# Edits to a nanobody designed against 2-iminobutanoate/2-iminopropanoate deaminase

The target was 2-iminobutanoate/2-iminopropanoate deaminase from Actinomycetes.

Target sequence: MENPLRTTIETGDAPRPAGPYSQAVRAGDFVFVSGQVPRGVDGSYVPGDVASETRLTLRNLAAVARAAGVDLGQAVQVTAYLADGADIAEFNRAYAEFFTDAPPARTTVVAGLRQVKVELDAVLYVGSP

Starting nanobody, numbered sequentially along the chain: DVQLVESGGGLVQAGGSLRLSCAASGFTFSKSLMYWGRQAPGKGREWVSDIYPITGWSYYASSVKGRFTISRDNAKNTLYLQMNNLKPEDTALYYCVKNVKTKTRLYKVWGQGTQVTVSS

Modelled complex:
Amino acid sequence: MENPLRTTIETGDAPRPAGPYSQAVRAGDFVFVSGQVPRGVDGSYVPGDVASETRLTLRNLAAVARAAGVDLGQAVQVTAYLADGADIAEFNRAYAEFFTDAPPARTTVVAGLRQVKVELDAVLYVGSP
Amino acid sequence: DVQLVESGGGLVQAGGSLRLSCAASGFTFSKSLMYWGRQAPGKGREWVSDIYPITGWSYYASSVKGRFTISRDNAKNTLYLQMNNLKPEDTALYYCVKNVKTKTRLYKVWGQGTQVTVSS
Repeated sequence: MENPLRTTIETGDAPRPAGPYSQAVRAGDFVFVSGQVPRGVDGSYVPGDVASETRLTLRNLAAVARAAGVDLGQAVQVTAYLADGADIAEFNRAYAEFFTDAPPARTTVVAGLRQVKVELDAVLYVGSP
Repeated sequence: DVQLVESGGGLVQAGGSLRLSCAASGFTFSKSLMYWGRQAPGKGREWVSDIYPITGWSYYASSVKGRFTISRDNAKNTLYLQMNNLKPEDTALYYCVKNVKTKTRLYKVWGQGTQVTVSS
């Protein structure tokens, strides 16, 4: 019997988890999306400038969101992890392309990312009419 | 006032094509995530395709991928859905949809819809 309060989300349209975690979990009215990075669906890193890495990361996040039945316009929280604090202005410009109306709450931190310049996770609200 | 007005539906033979349009007003269309939904007879509403502002990046439900193409014309405030190789299971009322955020609510606005009927 499936627990109606919690559902695991999987999609082949975004990179598979690189460890023991789900791409996303829906719990009640919220979807929690794991940290997405600028990797292709085959798992390979697609290096670029911070803008291109931000766009691919957000594309992966959007793909996981669609698999959960939501879209990025329903995001209520985003956490942004940047390898280099000097990149925040360029990151913000690319990020804004995806969050043009009433953006979600956001925390931005500089973190020891191994290869990538950008990682994002998100919480999305399923909502009701 | 957000207003979404769909058009272009009709009766078409299986394998045929239609192009749907959605005239949008009451918001900054060029900055908005837009999508198409549909409702088949006796079924719930389902997501069909969406398109992000600025980048034009789009997604498709697996049932329509490769057959439908979403596009937008920001100069005309119009969203499009090109539907090719139509199947009877595509029969539905098709809606243009937008997320709306207010101080107190996050909800979706749906147009009145345009009927697509695919005969076998």

All structures and changes in binding were computational predictions, and none was measured.

## Round 1

Predicted binding for N99->S/K101->D/K108->Y was far weaker than for the starting design, the first incumbent. Binder N99 had hydrogen-bonded to target D71, K101 to the backbone of target G73 and A102, and K108 to target Q74. K108 had also formed a salt bridge with D71. The variant could not be placed reliably. Trading away two lysines and adding an aspartate plausibly suited this acidic patch poorly, although no edit was isolated.

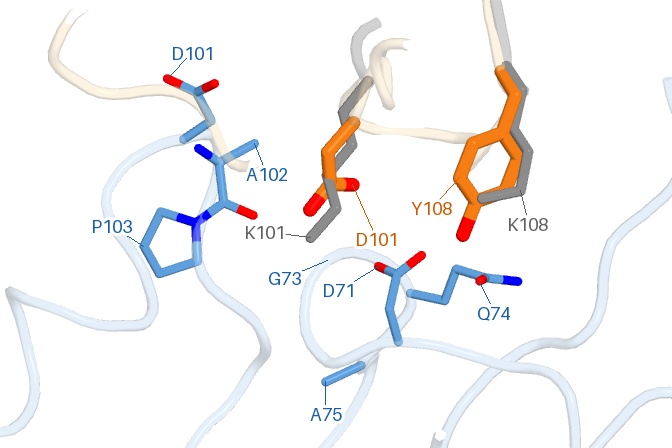
K108->Y and K101->D overlaid on the incumbent's pose, with old side chains in gray, new ones in orange, and target residues including D71, Q74 and A102 in blue. Only one of the repeated predictions is pictured each time, with dashes for its possible hydrogen bonds; the text counts only contacts that most of the models share.

## Round 2

With S32->G/D50->K/R105->S in place, the binder was predicted to fall far short of the incumbent. Binder D50 had formed a salt bridge with target R66, whereas S32 and R105 had only grazed target T100 and P129, respectively. No dependable complex emerged. The likeliest cause was the charge reversal at position 50, which would set a lysine against an arginine.

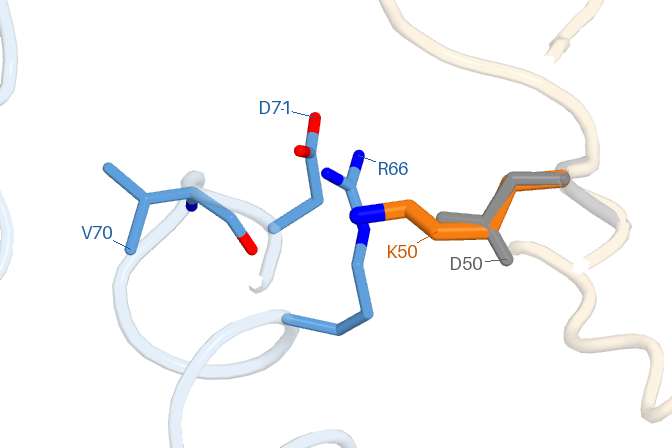
D50->K overlaid on the incumbent's pose, with target R66, V70 and D71.

## Round 3

With L33->N, the binder was expected to bind much less tightly. The leucine, in CDR1, had rested against target D71, and without it the binding mode became uncertain. Although asparagine can hydrogen-bond to a carboxylate, this position appeared to need nonpolar bulk, perhaps to shelter the bonds that CDR3 made to D71.

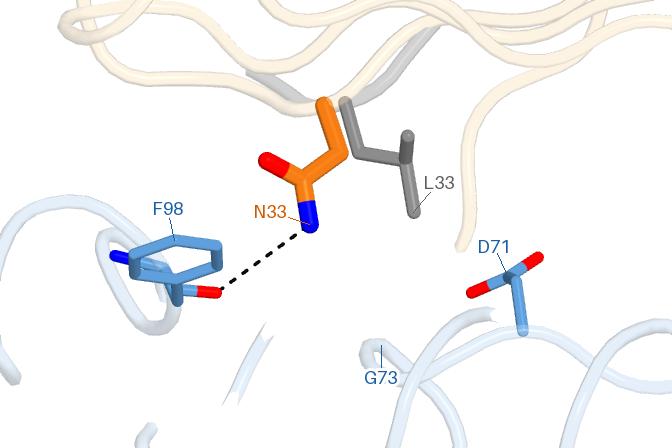
L33->N beside target D71, G73 and F98.

## Round 4

D50->N was informative because it greatly impaired predicted binding on its own. Asparagine keeps roughly the shape of this CDR2 aspartate but lacks the charge that had paired with target R66. The variant had no well-defined placement, suggesting that the salt bridge was central to the interface.

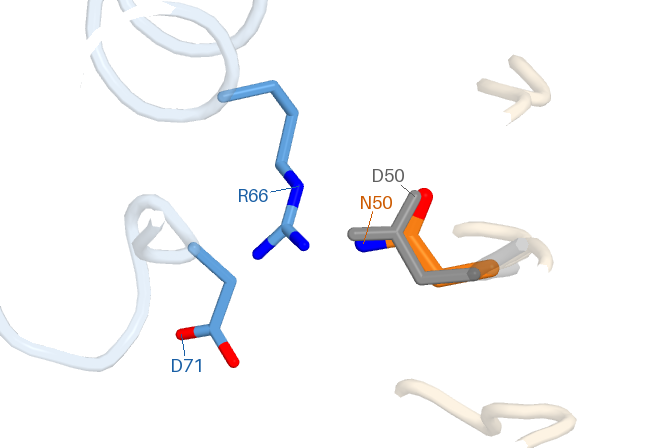
D50->N beside target R66 and D71.

## Round 5

Y35->R/I54->M/L106->D gave a worse predicted binder. Binder Y35 had lightly touched target D71, I54 had lain against target E97, and L106 against target Q74 and Y125. The new contacts could not be established. Aspartate would be a poor substitute for leucine against an aromatic ring, but the other edits may also have contributed.

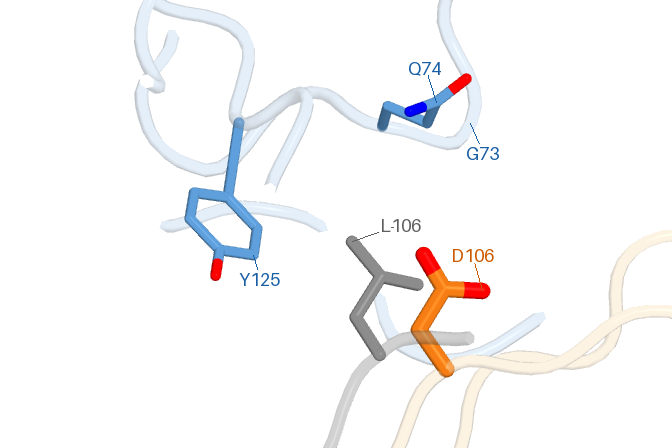
L106->D beside target G73, Q74 and Y125.

## Round 6

Modelled binding for Y52->L was far weaker than for the incumbent. This CDR2 tyrosine had fitted against target A62, L72 and F98 and hydrogen-bonded to the L72 backbone. The variant found no convincing position on the target. Hydrophobicity alone seemed insufficient, since leucine lacks the reach, flat ring and hydroxyl of tyrosine.

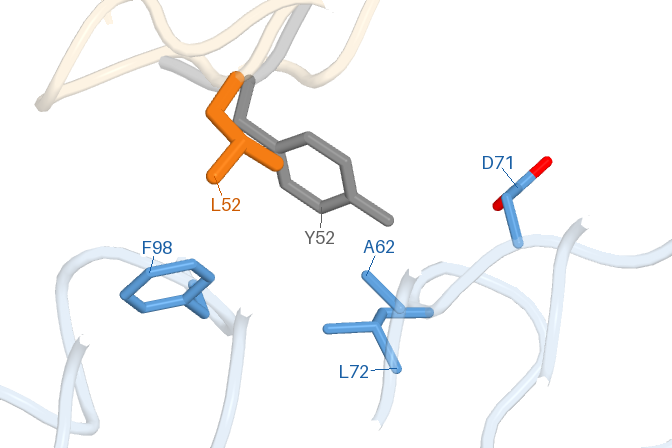
Y52->L overlaid on the incumbent's pose, with target A62, L72 and F98.

## Round 7

With D50->Q in place, the binder greatly underperformed the incumbent in the prediction. Glutamine, like asparagine, could not supply the salt bridge to target R66, and the complex was again poorly defined. The loss with neutral amides of two lengths pointed to a need for negative charge.

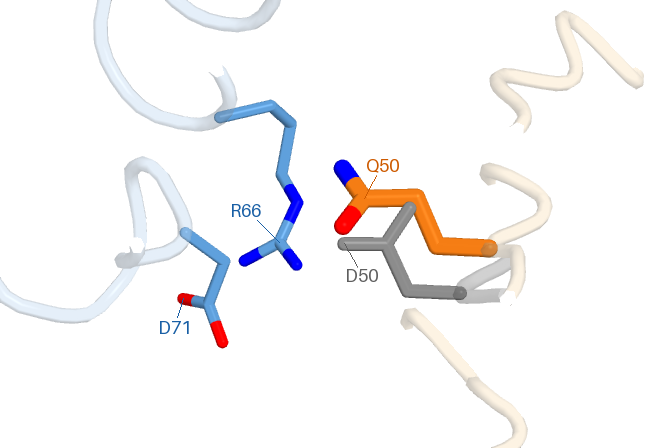
D50->Q beside target R66 and D71.

## Round 8

With K31->R/Y52->M/R105->V, binding was expected to be much weaker. Binder K31 had hydrogen-bonded to target T100 through its own backbone, which arginine could also do, and R105 had been peripheral. No reliable structure resulted. Given round 6, removal of the Y52 ring from target A62, L72 and F98 was the most plausible cause.

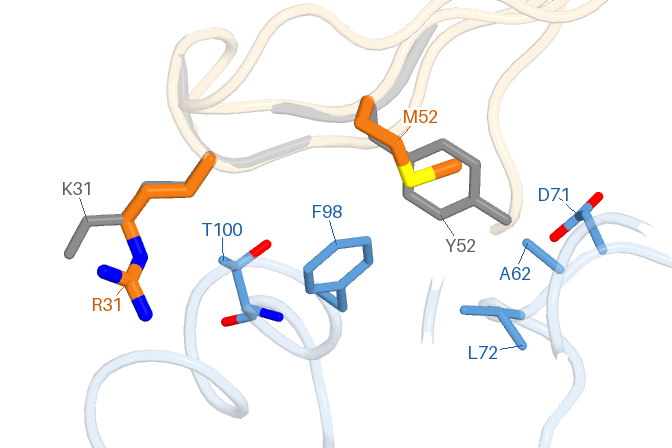
Y52->M and K31->R overlaid on the incumbent's pose, with target A62, L72, F98 and T100.

## Round 9

W57->D merited attention because it sharply reduced predicted binding. The CDR2 tryptophan had covered target R59, A62 and F98, and the variant could not be positioned with confidence. Any attraction between aspartate and R59 apparently failed to compensate for removing a broad ring from a largely nonpolar surface.

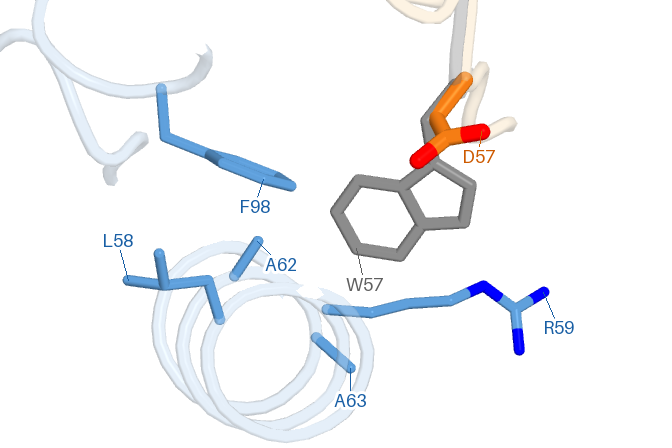
W57->D overlaid on the incumbent's pose, with target R59, A62 and F98.

## Round 10

L33->Q/Y35->D/K101->I yielded a far worse predicted binder. Binder L33 and, marginally, Y35 had contacted target D71, while K101 had bonded to the target backbone at G73 and A102. The variant's contacts were unresolved. A polar residue at position 33 echoed round 3, and an aspartate at position 35 might have repelled D71, but these effects were not separable.

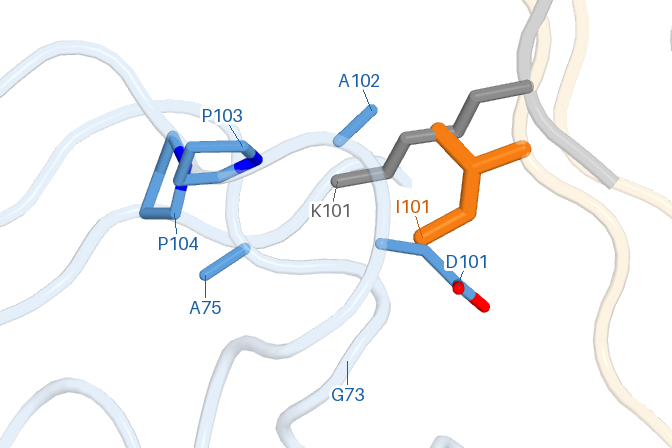
K101->I beside target G73, D101 and A102.

## Round 11

Predicted binding for K101->A was about level with the incumbent, which was retained. Alanine gave up the hydrogen bonds to the backbone of target G73 and A102 and only brushed A102. This CDR3 lysine therefore seemed dispensable, perhaps because its bonds scarcely repaid the cost of fixing a flexible, solvated side chain. Its removal alone was unlikely to explain rounds 1 and 10.

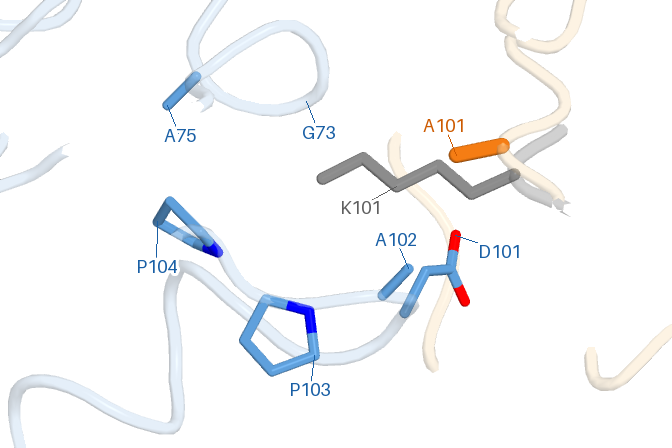
K101->A beside target G73, D101 and A102.

## Round 12

With Y52->R/T55->H/K108->Y in place, the binder was computed to trail the incumbent by a wide margin. Binder Y52 and T55 had both contacted target F98, and K108 had paired with target D71. No trustworthy arrangement was obtained. Introducing charge at a nonpolar patch and removing a salt bridge could each have been costly.

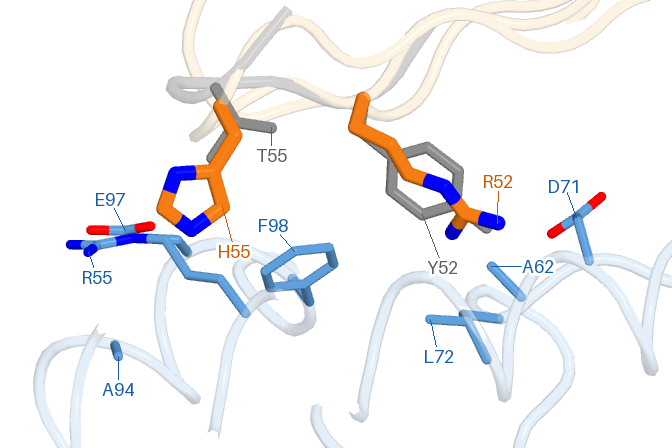
Y52->R and T55->H overlaid on the incumbent's pose, with target A62, L72, E97 and F98.

## Round 13

With K31->N/W57->L/Y59->I, the binder was expected to bind much more tightly, and it became the incumbent. Binder N31 kept the backbone hydrogen bond to target T100 and added packing there. L57 retained target R59 and F98 but lost A62. In CDR2, I59 still met target A62 and R66, giving up the tyrosine's contact with A63 and its bond to the R59 backbone.

Elsewhere, binder Y35 gained contact with target R66, and K101 bonded to the backbone of target D101, which lost its salt bridge with binder K98. The smaller, branched residue at position 59 may have let the binder settle better around R66, but this round could not apportion the credit.

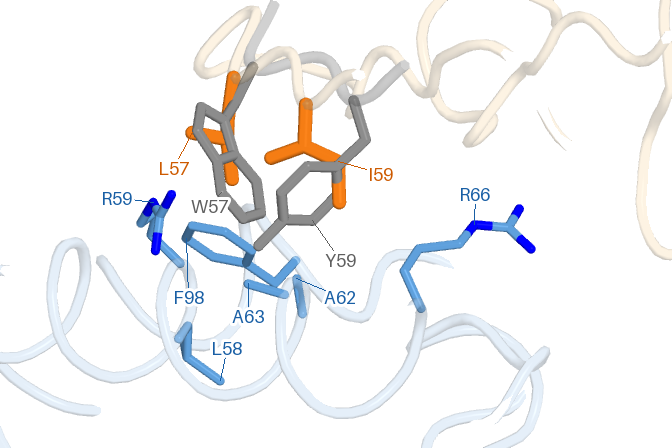
Y59->I and W57->L beside target R59, A62, A63, R66 and F98.

## Round 14

P53->N was of interest because it weakened predicted binding relative to the new incumbent. The CDR2 proline had only skimmed target E97 and T100, and asparagine skimmed E97 alone. Binder I59 gained contact with target R59, but L33 lost its packing against target D71, D50 its packing against target R66, and Y52 its bond to the target L72 backbone. These scattered changes suggested that the rigid proline helped to shape the loop.

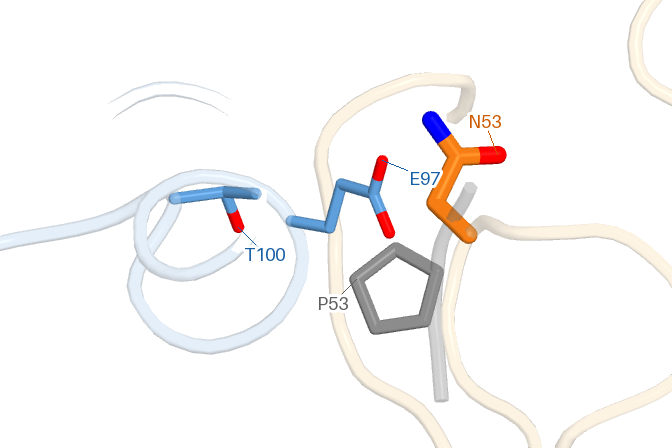
P53->N beside target E97 and T100.

## Round 15

N31->K/T55->V/I59->Y produced a much worse predicted binder. Binder K31 contacted target T100 as N31 had, but V55 lost the threonine's hold on target E97 and F98, and Y59 met target A62 without reaching R66. Binder Y35 and D50 also lost packing against R66, and the salt bridge from binder K65 to target D13 disappeared, although that from binder K98 to target D101 returned. The pattern fitted a role for isoleucine around R66, but the accompanying edits prevented a firm assignment.

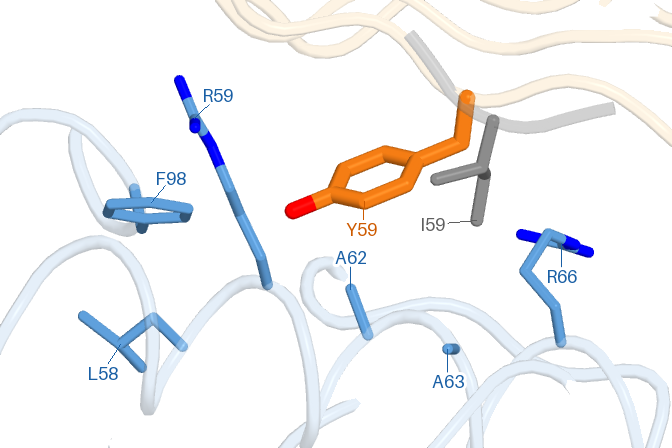
I59->Y beside target R59, A62 and R66.

## Round 16

With L57->W in place, the binder was predicted to outperform the incumbent and replaced it. The restored tryptophan reached target A62 as well as R59 and F98. Binder Y52 lost its contact with A62 and its bond to the target L72 backbone, and binder T55 no longer met F98. Broader coverage by the indole ring apparently outweighed these losses, implying that the gain in round 13 had come from one or both of the other edits.

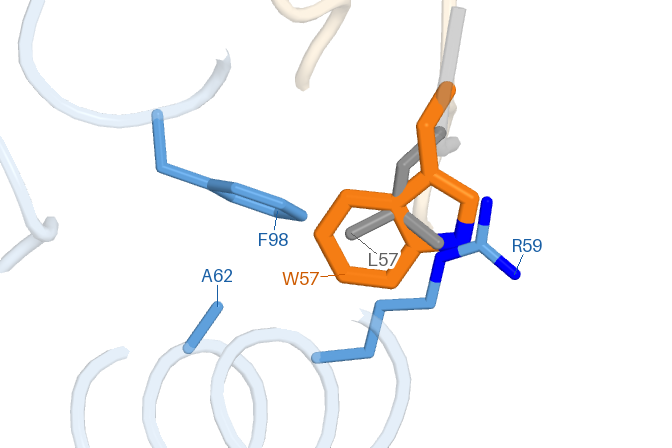
L57->W beside target R59, A62 and F98.

## Round 17

Computed binding for L106->S was weaker than for the incumbent. The CDR3 leucine had lain against target Q74 and Y125 and shared a main-chain hydrogen bond with target S128. Serine made no persistent contact, and binder K101 lost its bond to the target D101 backbone. A larger nonpolar side chain probably anchored this part of the loop.

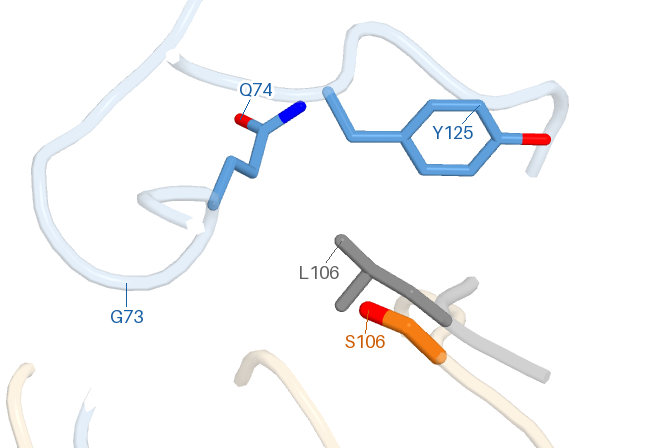
L106->S beside target G73, Q74 and Y125.

## Final design and target preferences

The best design came from round 16. It differed from the start only by K31->N/Y59->I and was predicted to bind far better.

Final sequence: DVQLVESGGGLVQAGGSLRLSCAASGFTFSNSLMYWGRQAPGKGREWVSDIYPITGWSIYASSVKGRFTISRDNAKNTLYLQMNNLKPEDTALYYCVKNVKTKTRLYKVWGQGTQVTVSS

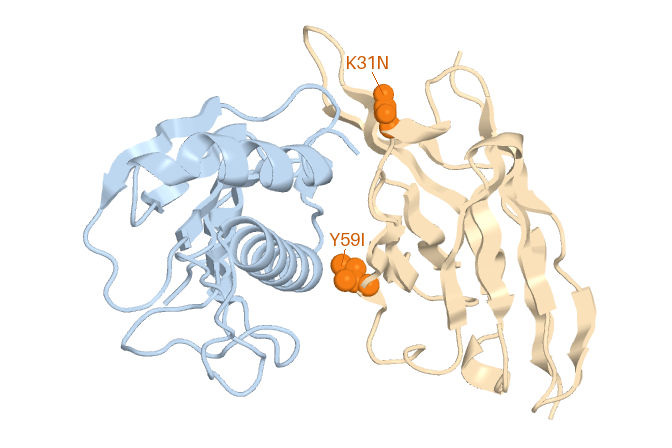
The final complex, with the target in pale blue, the binder in pale orange and the side chains changed by K31->N/Y59->I as orange spheres.

The predictions favored a binder with a negative charge at position 50 facing target R66, and large aromatic residues at positions 52 and 57 covering the target patch formed by R59, A62, L72 and F98. They also favored leucine at position 33 against target D71, leucine at position 106 against target Q74 and Y125, and proline at position 53, probably for loop shape. Binder N31 and I59 were preferred as a pair, although their separate contributions remained unknown and the final contacts did not clearly explain the gain. Binder N99 and K108 supplied polar partners for target D71 but were changed only alongside other residues, while K101 tolerated alanine.

The predictions disfavored neutralizing or reversing the charge at binder position 50, removing the ring at position 52, and placing small polar or acidic side chains at positions 33, 57 or 106.